User: How does this 94-residue minibinder sit on its target, a YCII-related domain-containing protein from Micrococcales?

Target: MPDYVAHLTVAAVPDDETRAGMADALGALRDDAPPGFTGPGVVVFDLRGEAPDQATAERVARAHAAEVLDGWPHEVEVEVLGG

Starting binder: SIRIIVTHNLFRIDDNHDLVPVRRPVRIEIEPSDDPNYANIRVEVPPGRRFEFQIRIRGGRDPRRLVFRNRVFRDRNGDWYYLRIRIRVIREPN

This is the structural model for those sequences.
């Protein structure tokens, strides 16, 4: 059963505390922000999950992101990892 | 004090990759962790699916946090499901 990684890109994250709150709310594995991030700026959160295929992984990752990041502009890219 | 409220929604993933709501008994238990800053959440979806994870319950500025820990799984009939687990962590003064 394939694993996937979702890269959630969030624009205009205002400060480090908001970034940390988003990571916690998402259950993010890690986030990619410049060292010493003070905001505002773009942050990419990495999420992991399992799905049968790319289309399903994209659907569930987008549903998750929309629920958590309601009101924040974001983009979702999904990479299905080989078994 | 800290209140933890867990709610859930279960969906079947259909052939068009859409999430279709379904009802199935889901059991959720909240247990202390060895680390007092965290709680363990155990979820059972009959038949035979179990998930465990931790959530942070202390720290941060927000006395009311909303956290999601969603899961995808397959049942024995080959059907795929999406389980939304929504967790409210509320820090009260007393």

Expert: All structures and binding outcomes here are computational estimates, and none has been measured. The binder lays its strands across the target's helices. Binder Asp18 pairs with target Arg59, binder arginines meet target Glu17, Asp24 and Glu67, and binder Phe68, Val72, Trp80 and Tyr82 supply packing. Each mutant is built on the baseline, the best design so far, and replaces it only if predicted to bind better.

User: Binder Leu19 rests against target Arg59. Which binds more tightly, p.Leu19Met or the baseline?

Expert: Neither; they look equivalent in the predictions. Methionine also reaches target Val60, and binder Arg86 gains a salt bridge to target Glu67, without evident benefit.

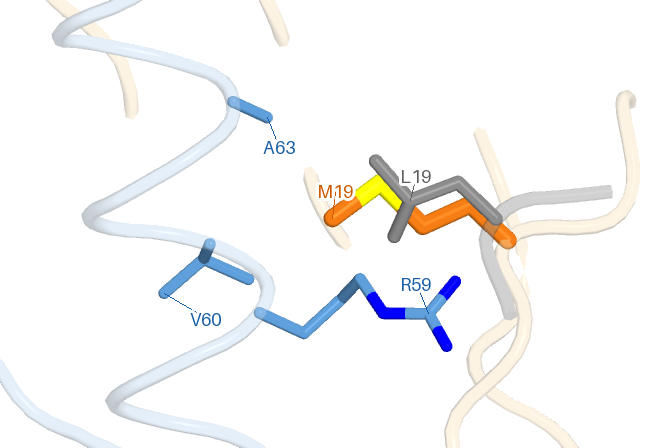
Binder p.Leu19Met, old side chain gray and new orange, with target Arg59, Val60 and Ala63 in blue. Dashes in these pictures mark polar contacts in a single prediction; the discussion ignores those that don't recur across predictions.

User: Binder Gln54 makes no lasting target contact. Does p.Gln54Pro improve binding?

Expert: Yes, predicted binding improves greatly, and this becomes the baseline. Proline makes no lasting contact either, and binder Val72 loses target Glu50, so the contacts don't explain the gain. An effect on the strand's shape is possible.

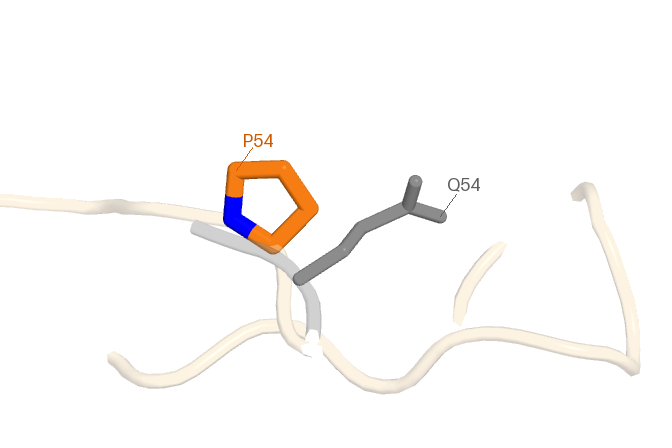
Binder p.Gln54Pro, with no target residue near enough to draw.

User: Binder Phe68 lies against target Glu67 and Val68 and shares a backbone hydrogen bond with target Ala25. Should I expect p.Phe68Ser to boost binding?

Expert: No, expect a decline. Serine keeps the backbone bond and hydrogen-bonds to target Glu67, but the ring's packing goes, as does binder Arg65's salt bridge to target Asp24. In this background, the losses seem to outweigh the new bond.

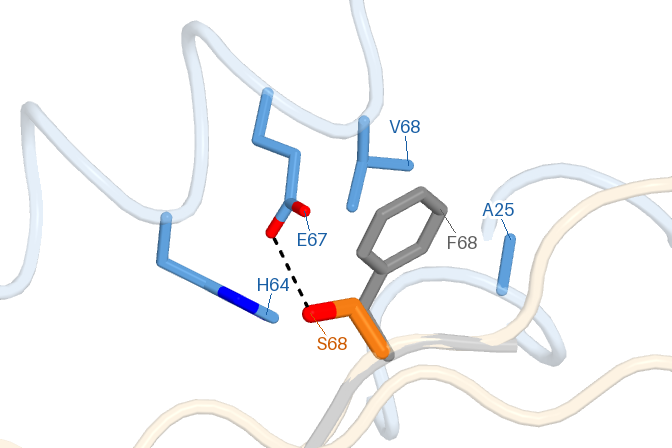
Binder p.Phe68Ser with target Ala25, His64, Glu67 and Val68.

User: Binder His17 touches target Ala55 and hydrogen-bonds to Thr56 and Arg59; binder Arg69 bonds to target Asp24's backbone; binder Tyr82 touches target Val60. Good or bad: p.His17Tyr, p.Arg69Phe and p.Tyr82Trp together?

Expert: Bad, with far weaker predicted binding and no reliable placement on the target. Bulkier rings may crowd the interface and cost hydrogen bonds, but no single substitution can be blamed.

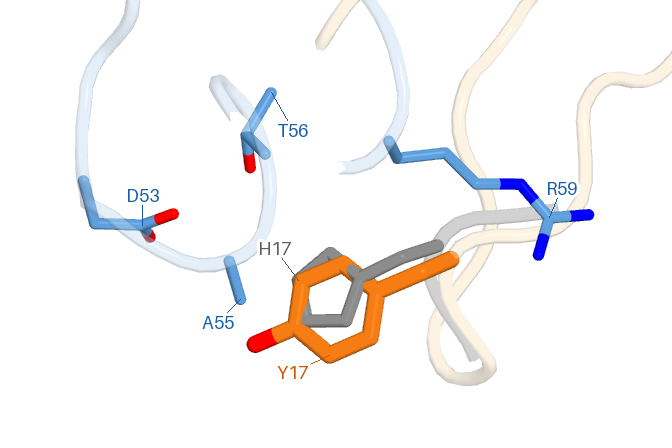
Binder p.His17Tyr with target Asp53, Ala55, Thr56 and Arg59.

User: Returning to binder Phe68, with its backbone bond to target Ala25, which binds more tightly, p.Phe68Pro or the baseline?

Expert: The baseline, by a wide predicted margin, and the mutant's placement is uncertain. Proline lacks an amide hydrogen and restricts the backbone, so it may disrupt that bond.

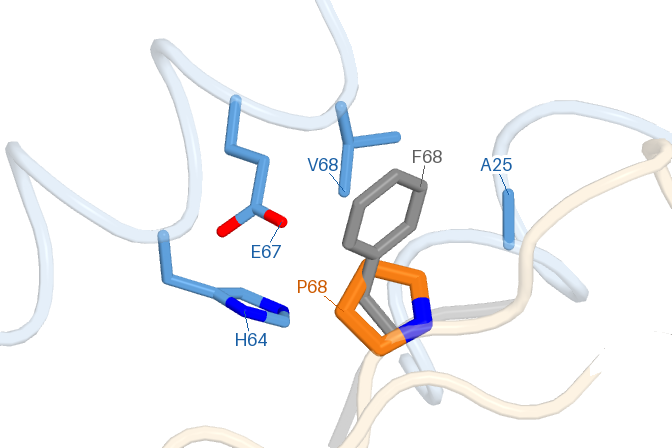
Binder p.Phe68Pro with target Ala25, His64, Glu67 and Val68.

User: Binder Asp18 forms a salt bridge with target Arg59. Does p.Asp18Ile improve binding?

Expert: No, modelled binding is far worse, with no dependable bound arrangement. Isoleucine cannot pair with arginine's positive charge, which suggests the bridge is an anchor.

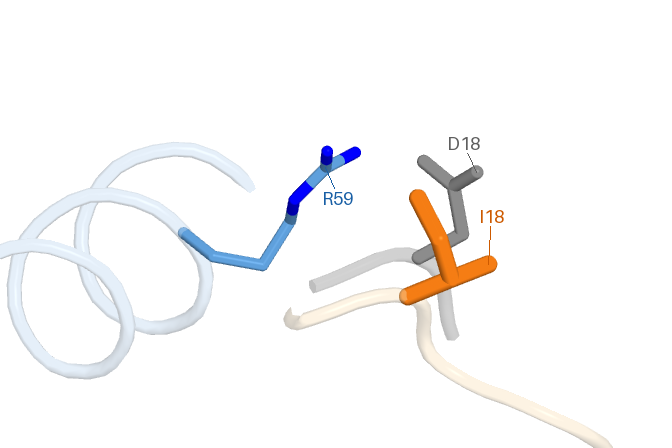
Binder p.Asp18Ile with target Arg59.

User: Binder Leu66 grazes target Ala25, while binder Phe68 and Arg69 bond to the backbone of target Ala25 and Asp24. Should I expect a boost from p.Leu66Ile, p.Phe68Pro and p.Arg69His together?

Expert: No, expect a steep decline. No convincing complex emerges. The proline is similarly damaging alone, so it could account for this; the other substitutions' effects are unknown.

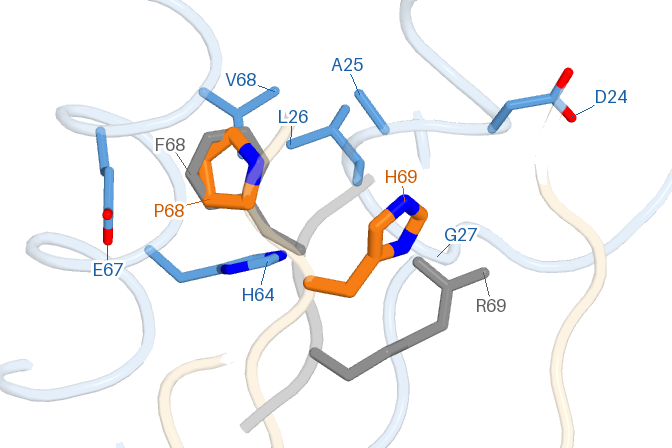
Binder p.Phe68Pro and p.Arg69His with target Asp24 to Gly27, His64, Glu67 and Val68.

User: Good or bad for binding: p.Phe68Arg, replacing the binder ring beside target Glu67 and Val68?

Expert: Bad, by a large computed margin, with no trustworthy placement. Despite the nearby glutamate, a long, charged side chain may fit poorly beside nonpolar target Val68.

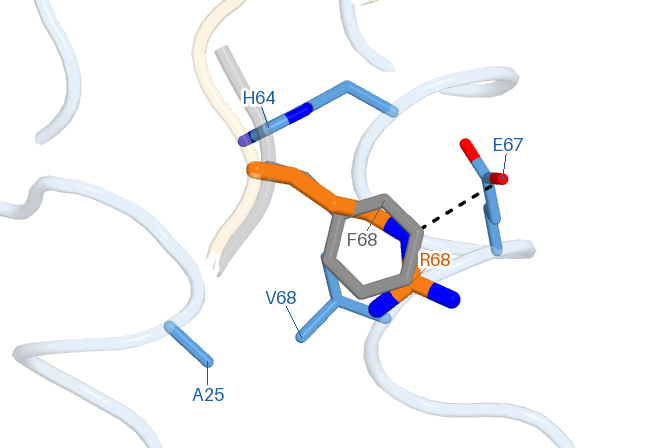
Binder p.Phe68Arg with target Ala25, His64, Glu67 and Val68.

User: Binder Leu66, in a loop, only brushes target Ala25. Which binds more tightly, p.Leu66Tyr or the baseline?

Expert: The baseline is predicted to. Tyrosine makes the same faint contact. Binder Arg61 gains packing against target Glu17, but binder Val67 loses target Asp24 and Ala25, perhaps because the ring shifts the loop.

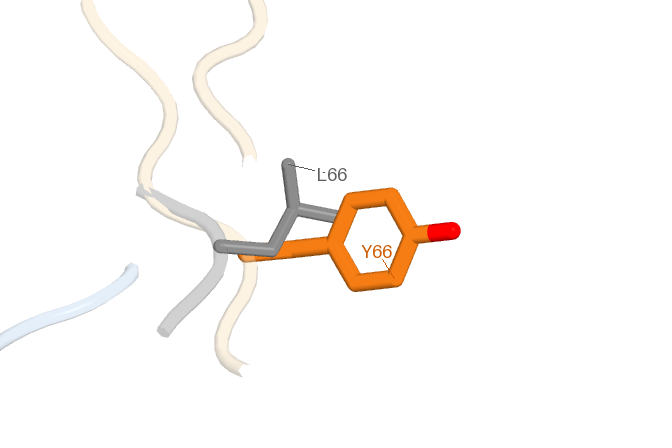
Binder p.Leu66Tyr, with no target residue near enough to draw.

User: Binder Ile13 lightly touches target Thr56 and Val60. Does p.Ile13Val improve binding?

Expert: No, it makes predicted binding worse. Valine still settles against target Thr56, so the contacts offer little explanation. Isoleucine's extra carbon may support the surrounding packing.

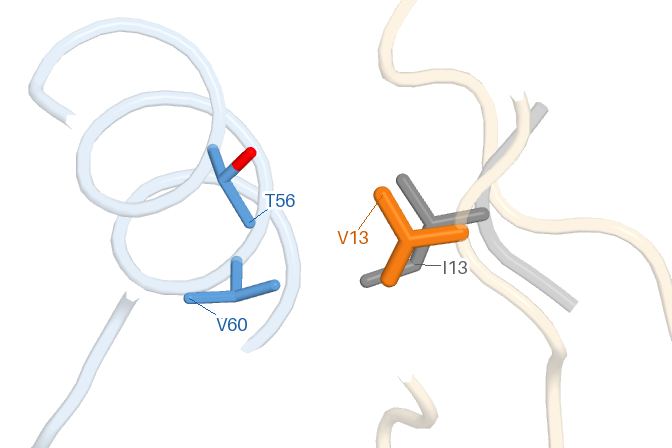
Binder p.Ile13Val with target Thr56 and Val60.

User: Binder Trp80 rests on target Met1 and Pro52. Should I expect p.Trp80Tyr to boost binding?

Expert: Yes, a boost is predicted, and Tyr80 joins the baseline. It keeps both contacts, while binder Val72 gains target Met1 and binder Val67 loses target Asp24 and Ala25. A smaller ring may sit more easily against these target loops.

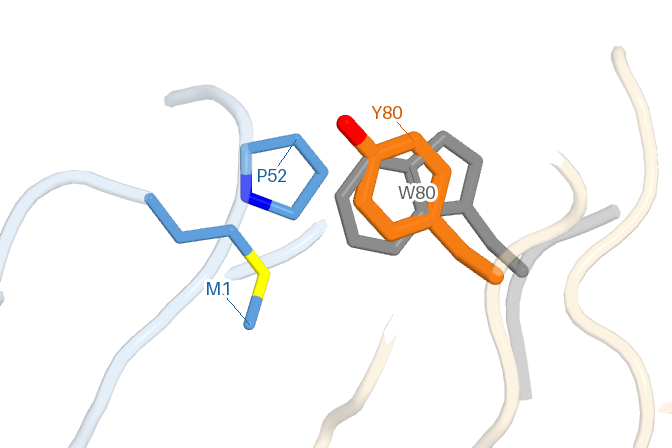
Binder p.Trp80Tyr with target Met1 and Pro52.

User: Binder Arg84 lies along target Glu67 in a salt bridge. Good or bad: p.Arg84Val?

Expert: Neither, as modelled. Valine scarcely reaches the glutamate, while binder Val67 regains target Asp24 and Ala25. The bridge may be dispensable, or its loss offset.

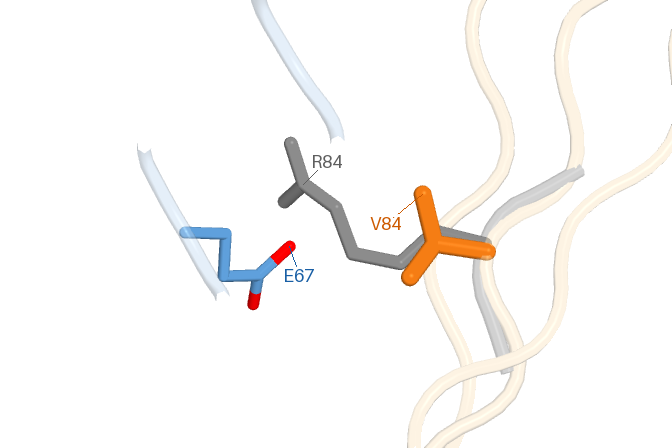
Binder p.Arg84Val with target Glu67.

User: Binder Leu19 still contacts target Arg59. Which binds more tightly, p.Leu19Phe or the baseline?

Expert: Neither; the predictions are about level. The ring adds target Val60 and Ala63, and binder Arg69 bonds to target Ala25's backbone, but broader contact alone seems insufficient.

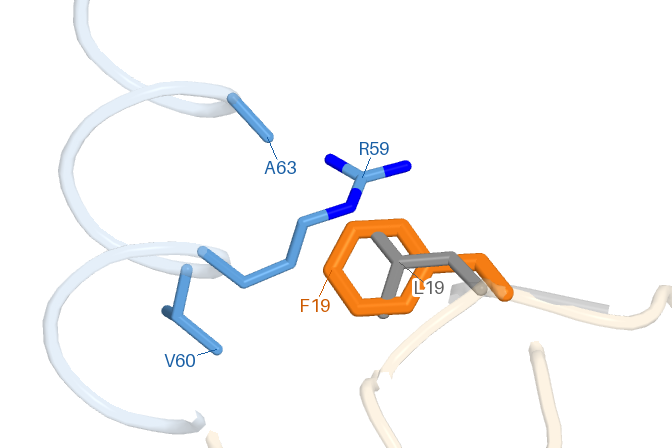
Binder p.Leu19Phe with target Arg59, Val60 and Ala63.

User: Binder Leu19 touches target Arg59, binder loop residue Arg24 has no stable target contact, and binder Phe68 meets target Ala25, Glu67 and Val68. Does combining p.Leu19Phe, p.Arg24Leu and p.Phe68Ser improve binding?

Expert: Yes, predicted binding improves, and all three enter the baseline. Binder Phe19 spans target Arg59, Val60 and Ala63, binder Ser68 hydrogen-bonds to target Ala25 and Glu67, and binder Leu24 finds no steady partner. Binder Arg61 gains a salt bridge to target Asp16 and packing against Glu17. Binder Arg65 trades its bridge to target Asp24 for contact with Met22, and binder Val72 loses target Val60.

Separately, p.Leu19Phe is neutral and p.Phe68Ser harms an earlier baseline, while p.Arg24Leu is never tried alone. The substitutions may depend on each other, and none earns sole credit.

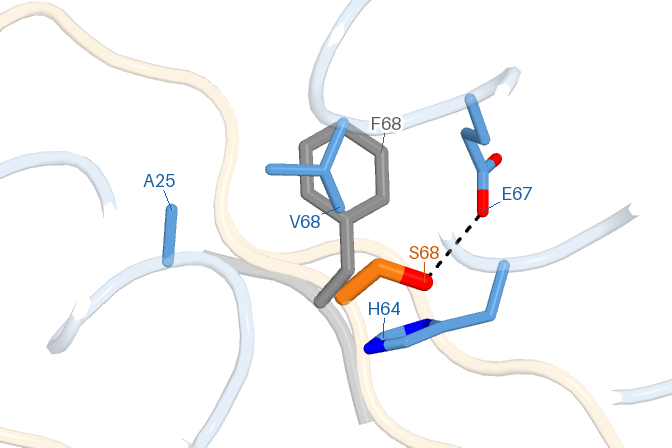
Binder p.Phe68Ser with target Ala25, His64, Glu67 and Val68.

User: Binder Val72 touches target Met1. Should I expect p.Val72Phe to boost binding?

Expert: No, expect a sharp decline. The binder can no longer be placed with confidence, possibly because the ring is too large for valine's space.

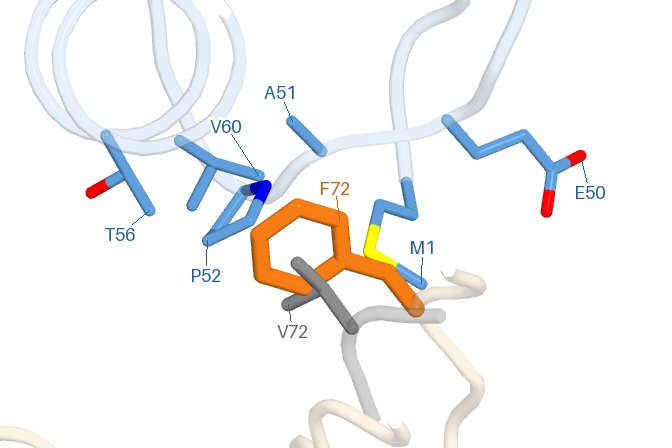
Binder p.Val72Phe with target Met1, Glu50, Ala51, Pro52, Thr56 and Val60.

User: Binder Ile13 now just grazes target Thr56. Good or bad: p.Ile13Thr?

Expert: Bad, according to the prediction. Threonine holds no lasting target contact, and binder Phe19 loses target Ala63. Together with the valine result, this suggests the position needs isoleucine's nonpolar bulk.

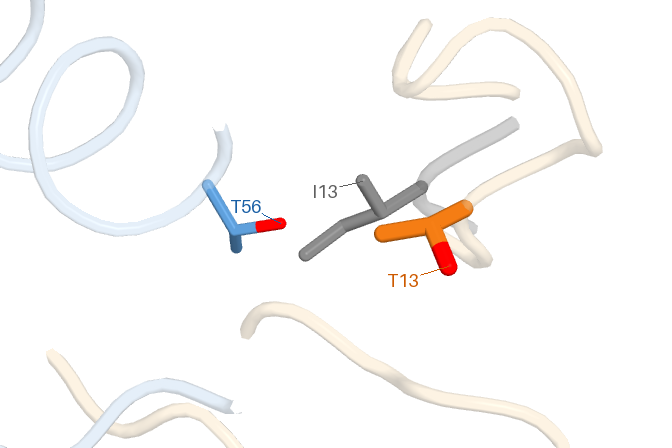
Binder p.Ile13Thr with target Thr56.

User: Binder Tyr80 sits against target Met1 and Pro52. Which binds more tightly, p.Tyr80Phe or the baseline?

Expert: Neither; computed binding is about the same. Phenylalanine keeps both contacts, though binder Phe19 loses target Ala63. The hydroxyl appears to matter little.

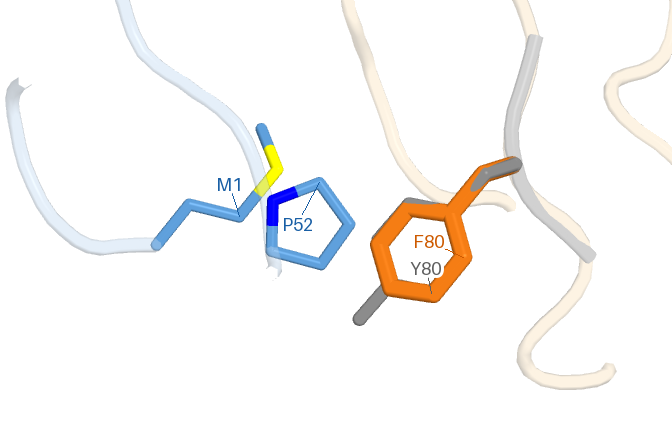
Binder p.Tyr80Phe with target Met1 and Pro52.

User: Which design comes out best overall?

Expert: The one carrying p.Leu19Phe, p.Arg24Leu, p.Gln54Pro, p.Phe68Ser and p.Trp80Tyr. It has a confidently modelled interface and is predicted to bind far better than the start.

Final binder: SIRIIVTHNLFRIDDNHDFVPVRLPVRIEIEPSDDPNYANIRVEVPPGRRFEFPIRIRGGRDPRRLVSRNRVFRDRNGDYYYLRIRIRVIREPN

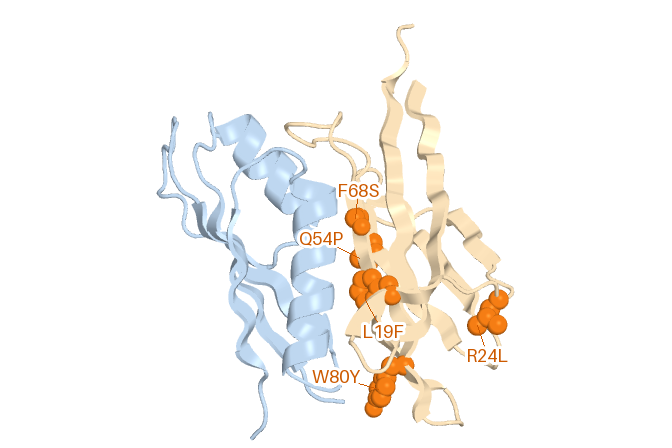
The final complex, target pale blue and binder pale orange, with side chains changed from the start as orange spheres.

User: What does this target want from a binder?

Expert: The predictions favor complementary charges: binder Asp18 for target Arg59, and binder Arg56 and Arg61 for target Asp24 and Asp16, although those arginines are not tested directly. Binder Arg84's bridge looks replaceable. The favored design also hydrogen-bonds through binder positions 68 to 70 to target Asp24, Ala25, His64 and Glu67.

On the binder, the predictions prefer isoleucine at 13, compact valine at 72 and a single aromatic ring at 80, while 19 accepts leucine, methionine or phenylalanine. Proline at 54 is strongly favored without steady target contact, and serine at 68 is favored only in combination.

They argue against proline or arginine at binder position 68, rings at 66 or 72, shrinking 13, making 18 nonpolar, and installing larger aromatics at 17, 69 and 82 together.